Biochemist: The target is a bacterial ABM domain-containing protein: MATAVVVQYRTRPGAAEENQRSIERVFGELAELHPEGLRYTALRMPDGVGFVHVAIVEGETALTDLPAFREFQAGAADRMAEPPVVTRAAVIGAYHP

The starting minibinder is: SSFEKFFEEFVERAEKIIEQIKNAKDPEERRRLIERLRRVIAWYRAMLKLWYLLYEGKKEKKQ

The two are predicted to dock like this:
């Protein structure tokens, strides 16, 4: 069964660009590795500081083993304006052409 | 393991900030450092939930 995880947070205004760059490095590594069982989207909200991550995971994931992911996590604590919200959600539909 | 590295990074970061708090010479610097520590702890508590959900998804495979 697939596990869907939603992470929502806001950065401090001066930290949003660095946060986006660290996320982009994660996606660069994912584009090279092509791990199975992971569908992952990261969004920057219209206010420029809000971020939403949606990950749908089937079984074991390589995401937490990526150097860029560990770098993102290590830097993120200083960038956050408030504690992030982490939610487990049921997948009710997904479409990828 | 990646979880062990995650936990070790939290401990190292928290200990570094605690040392800075102990060495703060001025109440405003101390207050800023305490707030920084609170943000780090809150971040890692939330990330611990993320790690738990990722590992539980692995265990819930074929329920």

Structural biologist: Every structure and effect here comes from a computed model of the interface, not from measurement.

Biochemist: Binder R36, in helix 2, forms a salt bridge with target D78. Is R36K expected to enhance or reduce affinity?

Structural biologist: It is expected to do neither. The lysine only grazes D78, which suggests that this bridge contributes little.

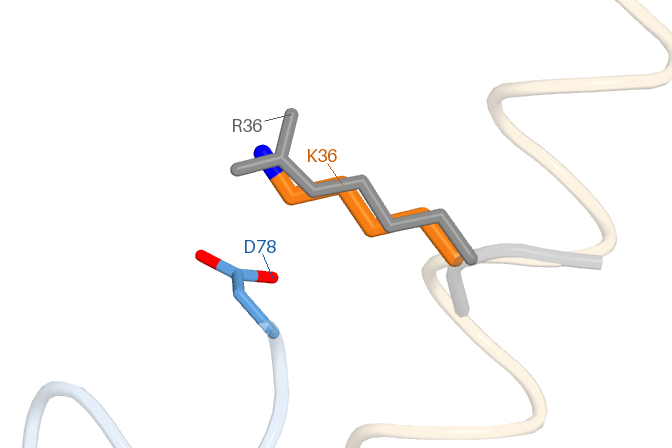
R36K beside target D78, with the old side chain gray, the new one orange and target residues blue. Each close-up shows one of several predicted models, with close polar atoms joined by dashes; the text goes by what most predictions agree on, which may be fewer bonds.

Biochemist: Binder K62 sits in a loop with no lasting target contact. Should I expect K62R to leave binding intact, or change it?

Structural biologist: Expect it to stay intact. Arginine keeps the charge and finds no steady partner either.

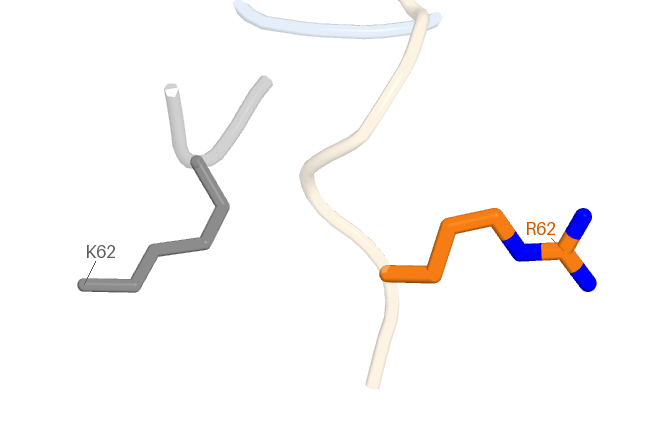
K62R, with the old binder laid onto the new pose and no target residue close enough to draw.

Biochemist: Binder S2, in helix 1, hydrogen-bonds to target D65. Would S2A tighten or loosen the grip?

Structural biologist: Neither, by prediction. Alanine lacks the hydroxyl and just brushes target T64 and D65, so the bond seems dispensable in this design.

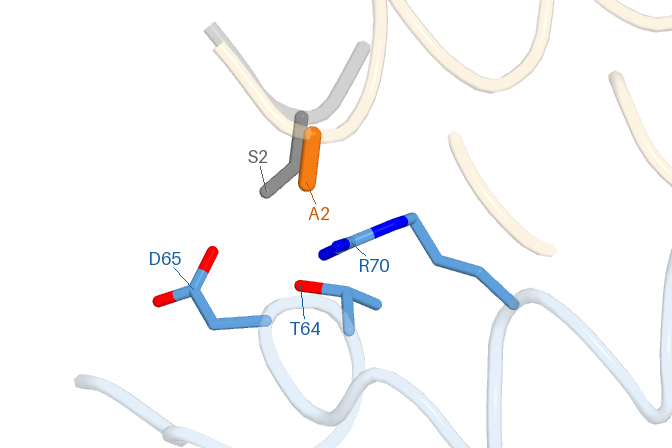
S2A with target T64, D65 and R70.

Biochemist: Binder K61, another loop residue, has no regular partner on the target. Is K61E expected to be affinity-enhancing or affinity-reducing?

Structural biologist: Expected to be neither. Glutamate also stays unengaged, which probably explains why reversing the charge matters so little.

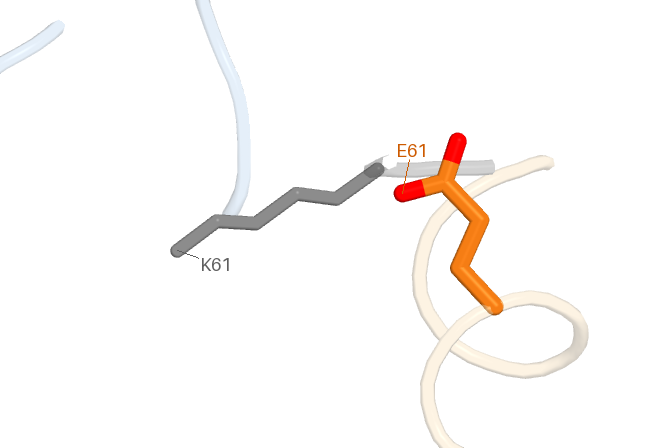
K61E, with the old binder overlaid on the new pose and no target residue within drawing range.

Biochemist: Binder A46, in helix 2, rests against target P84. Should I expect A46L to preserve binding or change it?

Structural biologist: The prediction is a change for the worse. The variant has no reliable pose, so its contacts cannot be read. My inference is that leucine is too bulky where the helix runs close to P84.

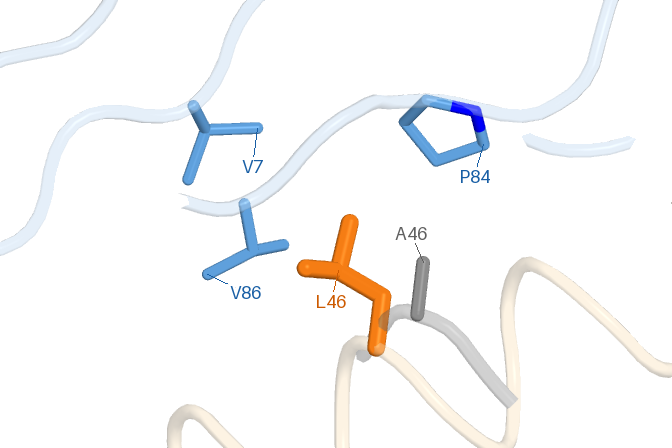
A46L with target V7, P84 and V86.

Biochemist: At the end of helix 2, binder G57 grazes target T3, and binder K58 leans on target E60. Would G57N with K58S tighten or loosen the grip?

Structural biologist: Likely neither, as modelled. The asparagine lightly touches target T3, V57, G59 and R88, the serine still meets E60, and binder K61 gains contact with G59. These touches bring no net benefit, so the starting design remains the current lead.

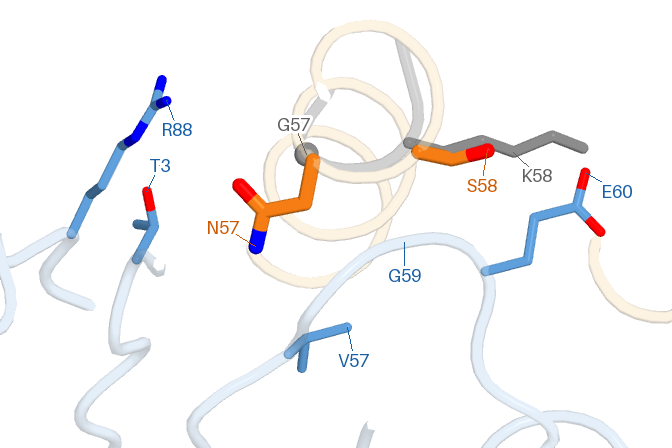
G57N and K58S with target T3, V57, G59, E60 and R88.

Biochemist: Binder A42, in helix 2, sits against target P83. Is A42I expected to raise or lower affinity?

Structural biologist: No real shift is expected. Isoleucine meets the same proline, so there seems to be room for bulk but little reward for it.

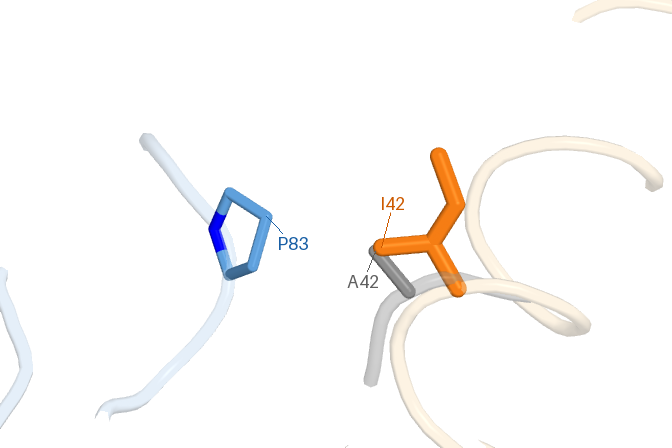
A42I beside target P83.

Biochemist: Back to binder K58, against target E60. Should I expect K58H to leave binding intact, or alter it?

Structural biologist: Predicted binding stays intact. Histidine keeps the E60 contact, as serine did, suggesting that lysine's charge is not essential there.

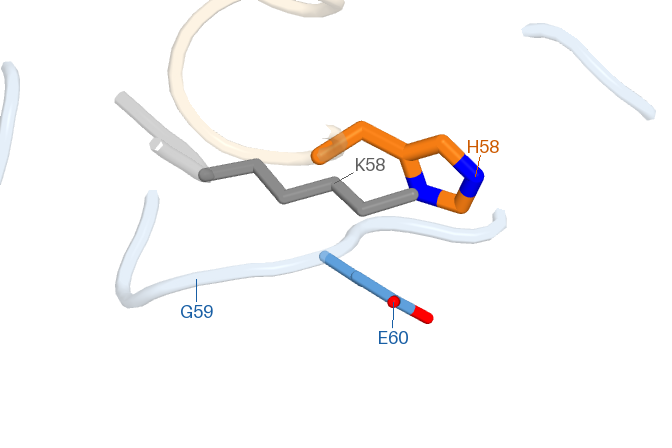
K58H with target G59 and E60.

Biochemist: Binder G57 makes only that faint contact with target T3. Would G57A tighten or loosen the grip?

Structural biologist: Tighten it, the model predicts, and this variant becomes the current lead. Alanine lightly touches target T3, V57 and G59. Asparagine reached those too, in a variant with no gain, so the likelier reason is that alanine stabilizes a helix better than glycine or asparagine does.

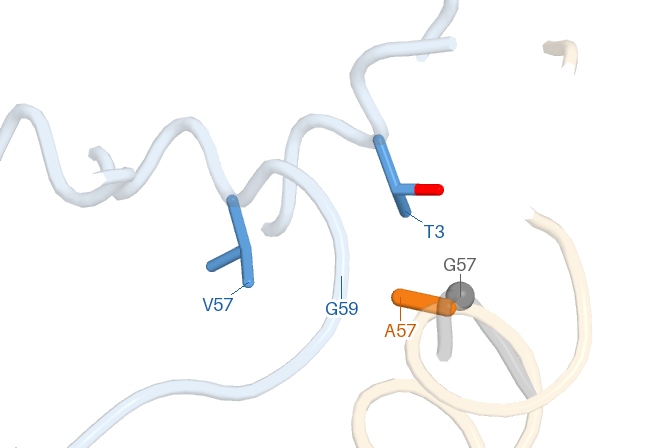
G57A with target T3, V57 and G59.

Biochemist: Binder R13, in helix 1, hydrogen-bonds to the target's A74 backbone and forms a salt bridge with its D78. Binder L50, in helix 2, touches target V5. Is R13Q with L50F expected to enhance or reduce affinity?

Structural biologist: It is expected to enhance it, and both edits join G57A in the current lead. Glutamine keeps the backbone bond but gives up the bridge, while phenylalanine reaches target F69 as well as V5. Binder V40 picks up contact with target A77, and binder S2 loses a bond to the target's T64 backbone. The ring may fill a hydrophobic patch more fully, but neither edit is tested alone.

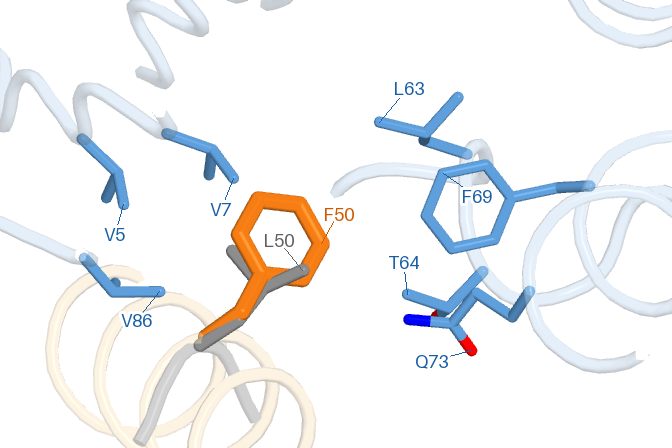
L50F with target V5, V7, L63, T64, F69, Q73 and V86.

Biochemist: Binder S2 still bonds to target D65, and binder K58 lies against target E60. Should I expect S2A with K58Q to leave binding intact, or change it?

Structural biologist: Expect a change for the worse. Alanine touches D65 without the hydrogen bond, and glutamine contacts target G59 and E60. S2A and other replacements for K58 were tolerated in the starting design, so the contacts offer no clear explanation.

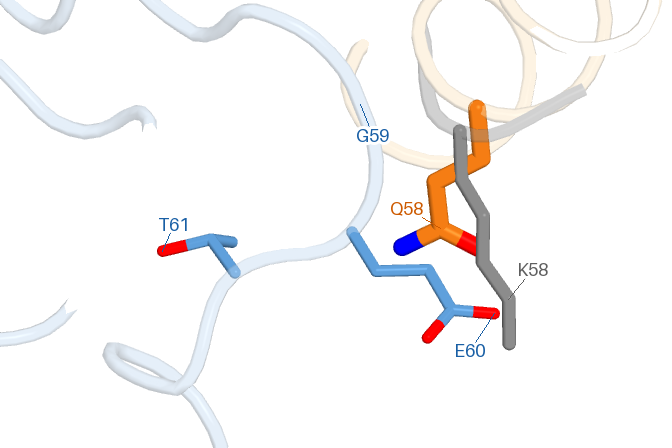
K58Q with target G59, E60 and T61.

Biochemist: Binder W51, in helix 2, presses against target T64 and hydrogen-bonds to target Q73. Would W51Y tighten or loosen the grip?

Structural biologist: Neither, by prediction, so tryptophan stays. Tyrosine keeps both interactions and also lies against Q73. Nearby, binder S2 switches its bond from target D65 to T64, binder F50 gains T64, and binder M47 leaves Q73. Another aromatic hydrogen-bond donor apparently does the same job.

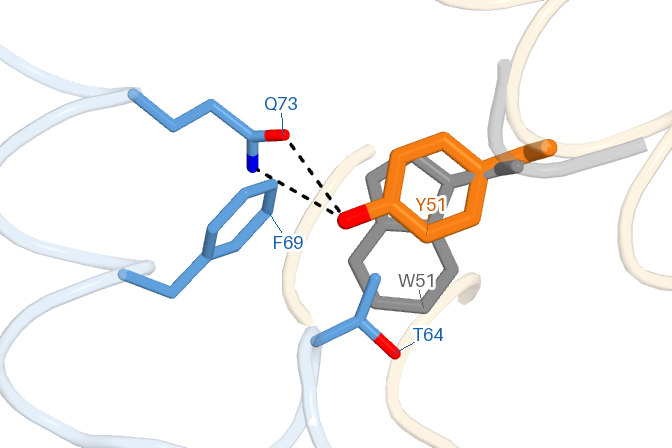
W51Y with target T64, F69 and Q73.

Biochemist: Binder L53, in helix 2, sits against target V5 and R88, while binder S2 has its bond to target D65. Is S2Y with L53Q expected to strengthen or weaken binding?

Structural biologist: It is expected to weaken it greatly, and no dependable pose emerges. Polar glutamine may suit the surface around V5 poorly, but the bulky tyrosine could also be responsible.

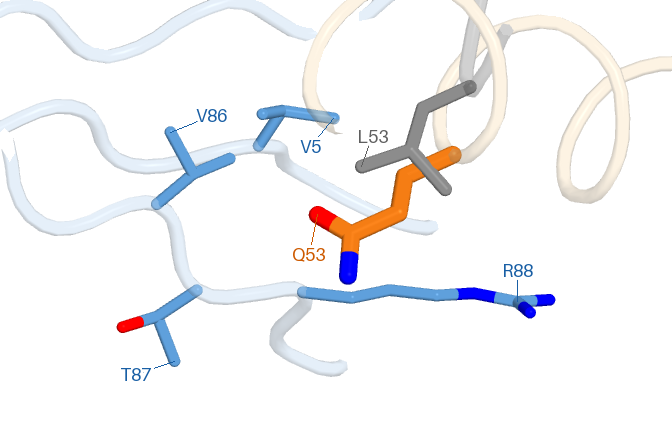
L53Q with target V5, V86, T87 and R88.

Biochemist: Binder E9, in helix 1, touches target A74. Should I expect E9D to leave binding as it is, or change it?

Structural biologist: The prediction is a large change for the better, and E9D joins the current lead. Aspartate keeps the A74 contact and adds a salt bridge with target R70. The charge is the same, so the shorter side chain probably holds its carboxylate in a better place, with less flexibility to lose on binding.

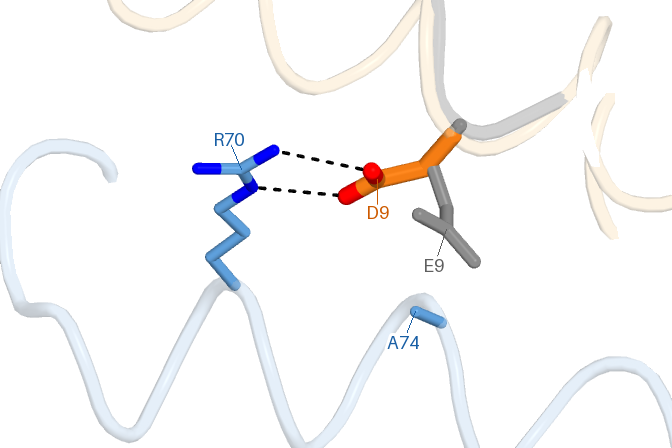
E9D with target R70 and A74.

Biochemist: In helix 2, binder V40 rests on target A77, and binder E56 skims target R88. Would V40Y with E56L tighten or loosen the grip?

Structural biologist: Loosen it, as modelled. Both new residues keep those contacts, and binder S2 and F50 gain target T64. However, binder D9 and Q13 lose target A74, and binder R39 moves away from target R12. Tyrosine's bulk may shift the binder, or losing a negative charge near R88 may hurt; the two cannot be separated here.

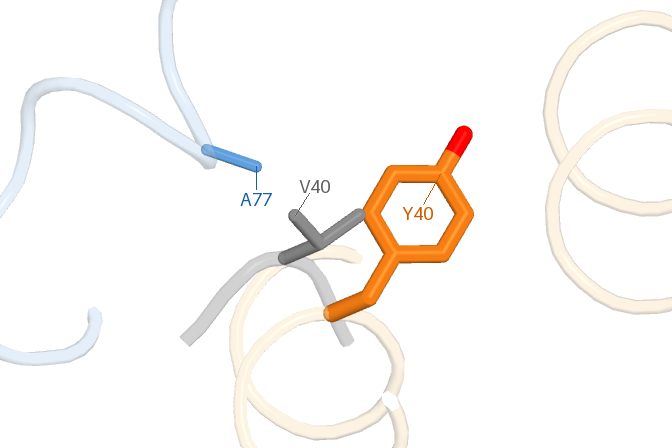
V40Y beside target A77.

Biochemist: Take binder W51 again, with its contact to target T64 and bond to target Q73. Is W51N expected to enhance or reduce affinity?

Structural biologist: It is expected to reduce it sharply. Asparagine still meets T64 but loses the Q73 bond. Binder F50 gains target A55, while binder R39 and K61 part from target R12 and G59. Asparagine can donate a hydrogen bond, but it is probably too short to stand in for a ring.

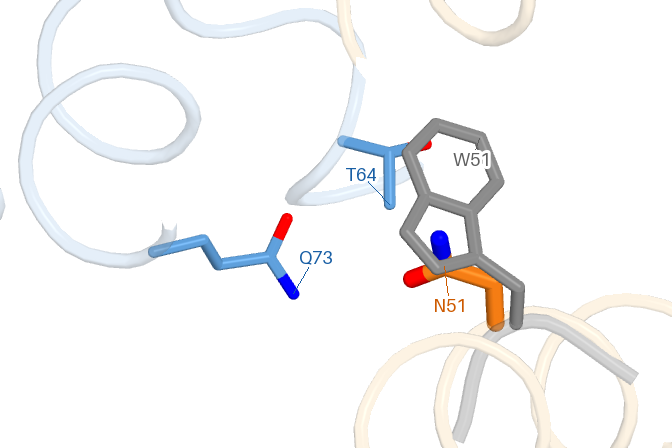
W51N with target T64 and Q73.

Biochemist: In helix 1, binder K5 lies against the similarly charged target R70, while binder D9 bridges to R70 and touches target A74. Should I expect K5E with D9E to leave binding intact, or change it?

Structural biologist: Expect it to become far worse. Binder E5 gains a salt bridge with R70 and binder W43 adds packing against target Q73, but E9 loses its bridge, keeping only A74. Undoing E9D is the likely cause, although K5E may contribute. A bridge from position 5 seems no substitute for one from position 9.

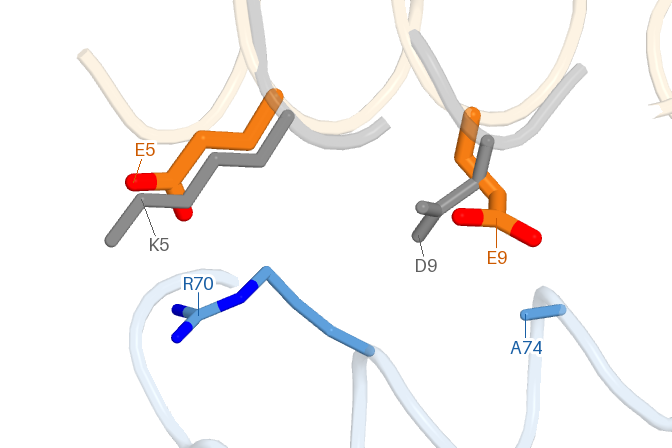
D9E and K5E with target R70 and A74.

Biochemist: Binder F6, in helix 1, covers target Q73. Binder W43, in helix 2, bonds to that residue's backbone and nestles among target Y9, F72, A76, A77, M80 and P84. Would F6D with W43Y tighten or loosen the grip?

Structural biologist: Loosen it greatly, the model predicts. Aspartate hardly reaches Q73, and tyrosine loses Y9, F72 and the backbone bond. Binder D9 and Q13 also leave target A74, and new contacts with target T64 and V86 do not compensate. Both edits plausibly remove useful packing, so neither takes the blame alone.

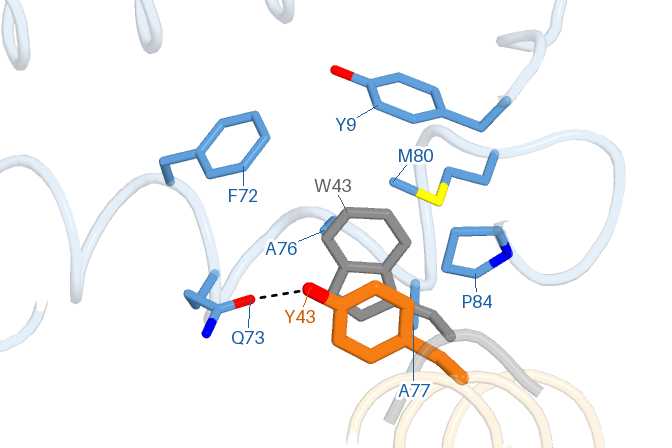
W43Y with target Y9, F72, Q73, A76, A77, M80 and P84.

Biochemist: Binder W51 still engages target T64 and Q73. Is W51L expected to raise or lower affinity?

Structural biologist: It is expected to lower it steeply. Leucine keeps T64 but cannot hydrogen-bond to Q73. The binder also loses its S2 bond to target D65, its D9 contact with target A74 and its W43 contact with target Y9, while gaining links to target A77 and E58. Hydrophobicity alone appears insufficient here.

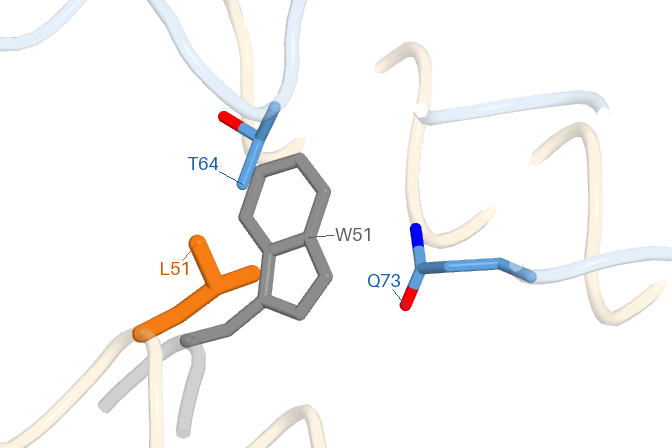
W51L with target T64 and Q73.

Biochemist: Which design comes out best overall?

Structural biologist: The one carrying E9D, R13Q, L50F and G57A, which has a confidently modelled interface and is predicted to bind far better than the start: SSFEKFFEDFVEQAEKIIEQIKNAKDPEERRRLIERLRRVIAWYRAMLKFWYLLYEAKKEKKQ

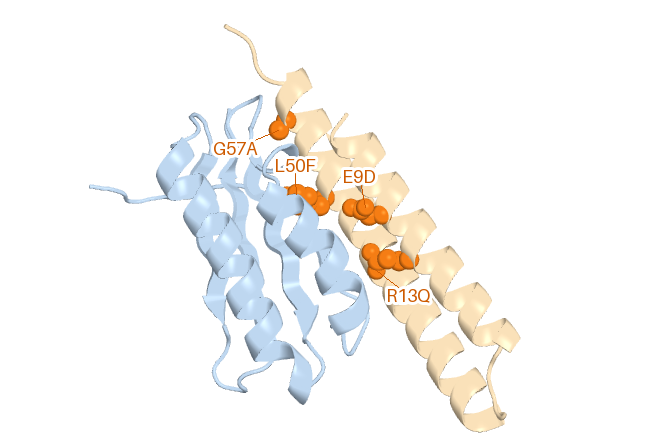
The final complex, with the target pale blue, the binder pale orange and side chains that differ from the start as orange spheres.

Biochemist: So what does this target want from a binder?

Structural biologist: The predictions favor a largely hydrophobic face on helix 2. Binder W43 sits among target Y9, F72 and M80, binder F50 against target V5, V7 and F69, and binder L53 against target V5 and R88, although each of these positions is edited only in a pair. Binder position 51 appears to need an aromatic ring that can hydrogen-bond to target Q73, either tryptophan or tyrosine. Alanine is favored at binder positions 46 and 57. On helix 1, the clearest preference is aspartate at position 9, paired with target R70, while glutamine at 13 retains the bond to the target's A74 backbone.

They argue against leucine at binder position 46, asparagine or leucine at 51, and glutamate at 9. More tentatively, they discourage shrinking the rings at 6 and 43, enlarging 40 or making 53 polar. Single edits at 36, 42, 58, 61 and 62 leave predicted binding about the same, so those positions appear more forgiving.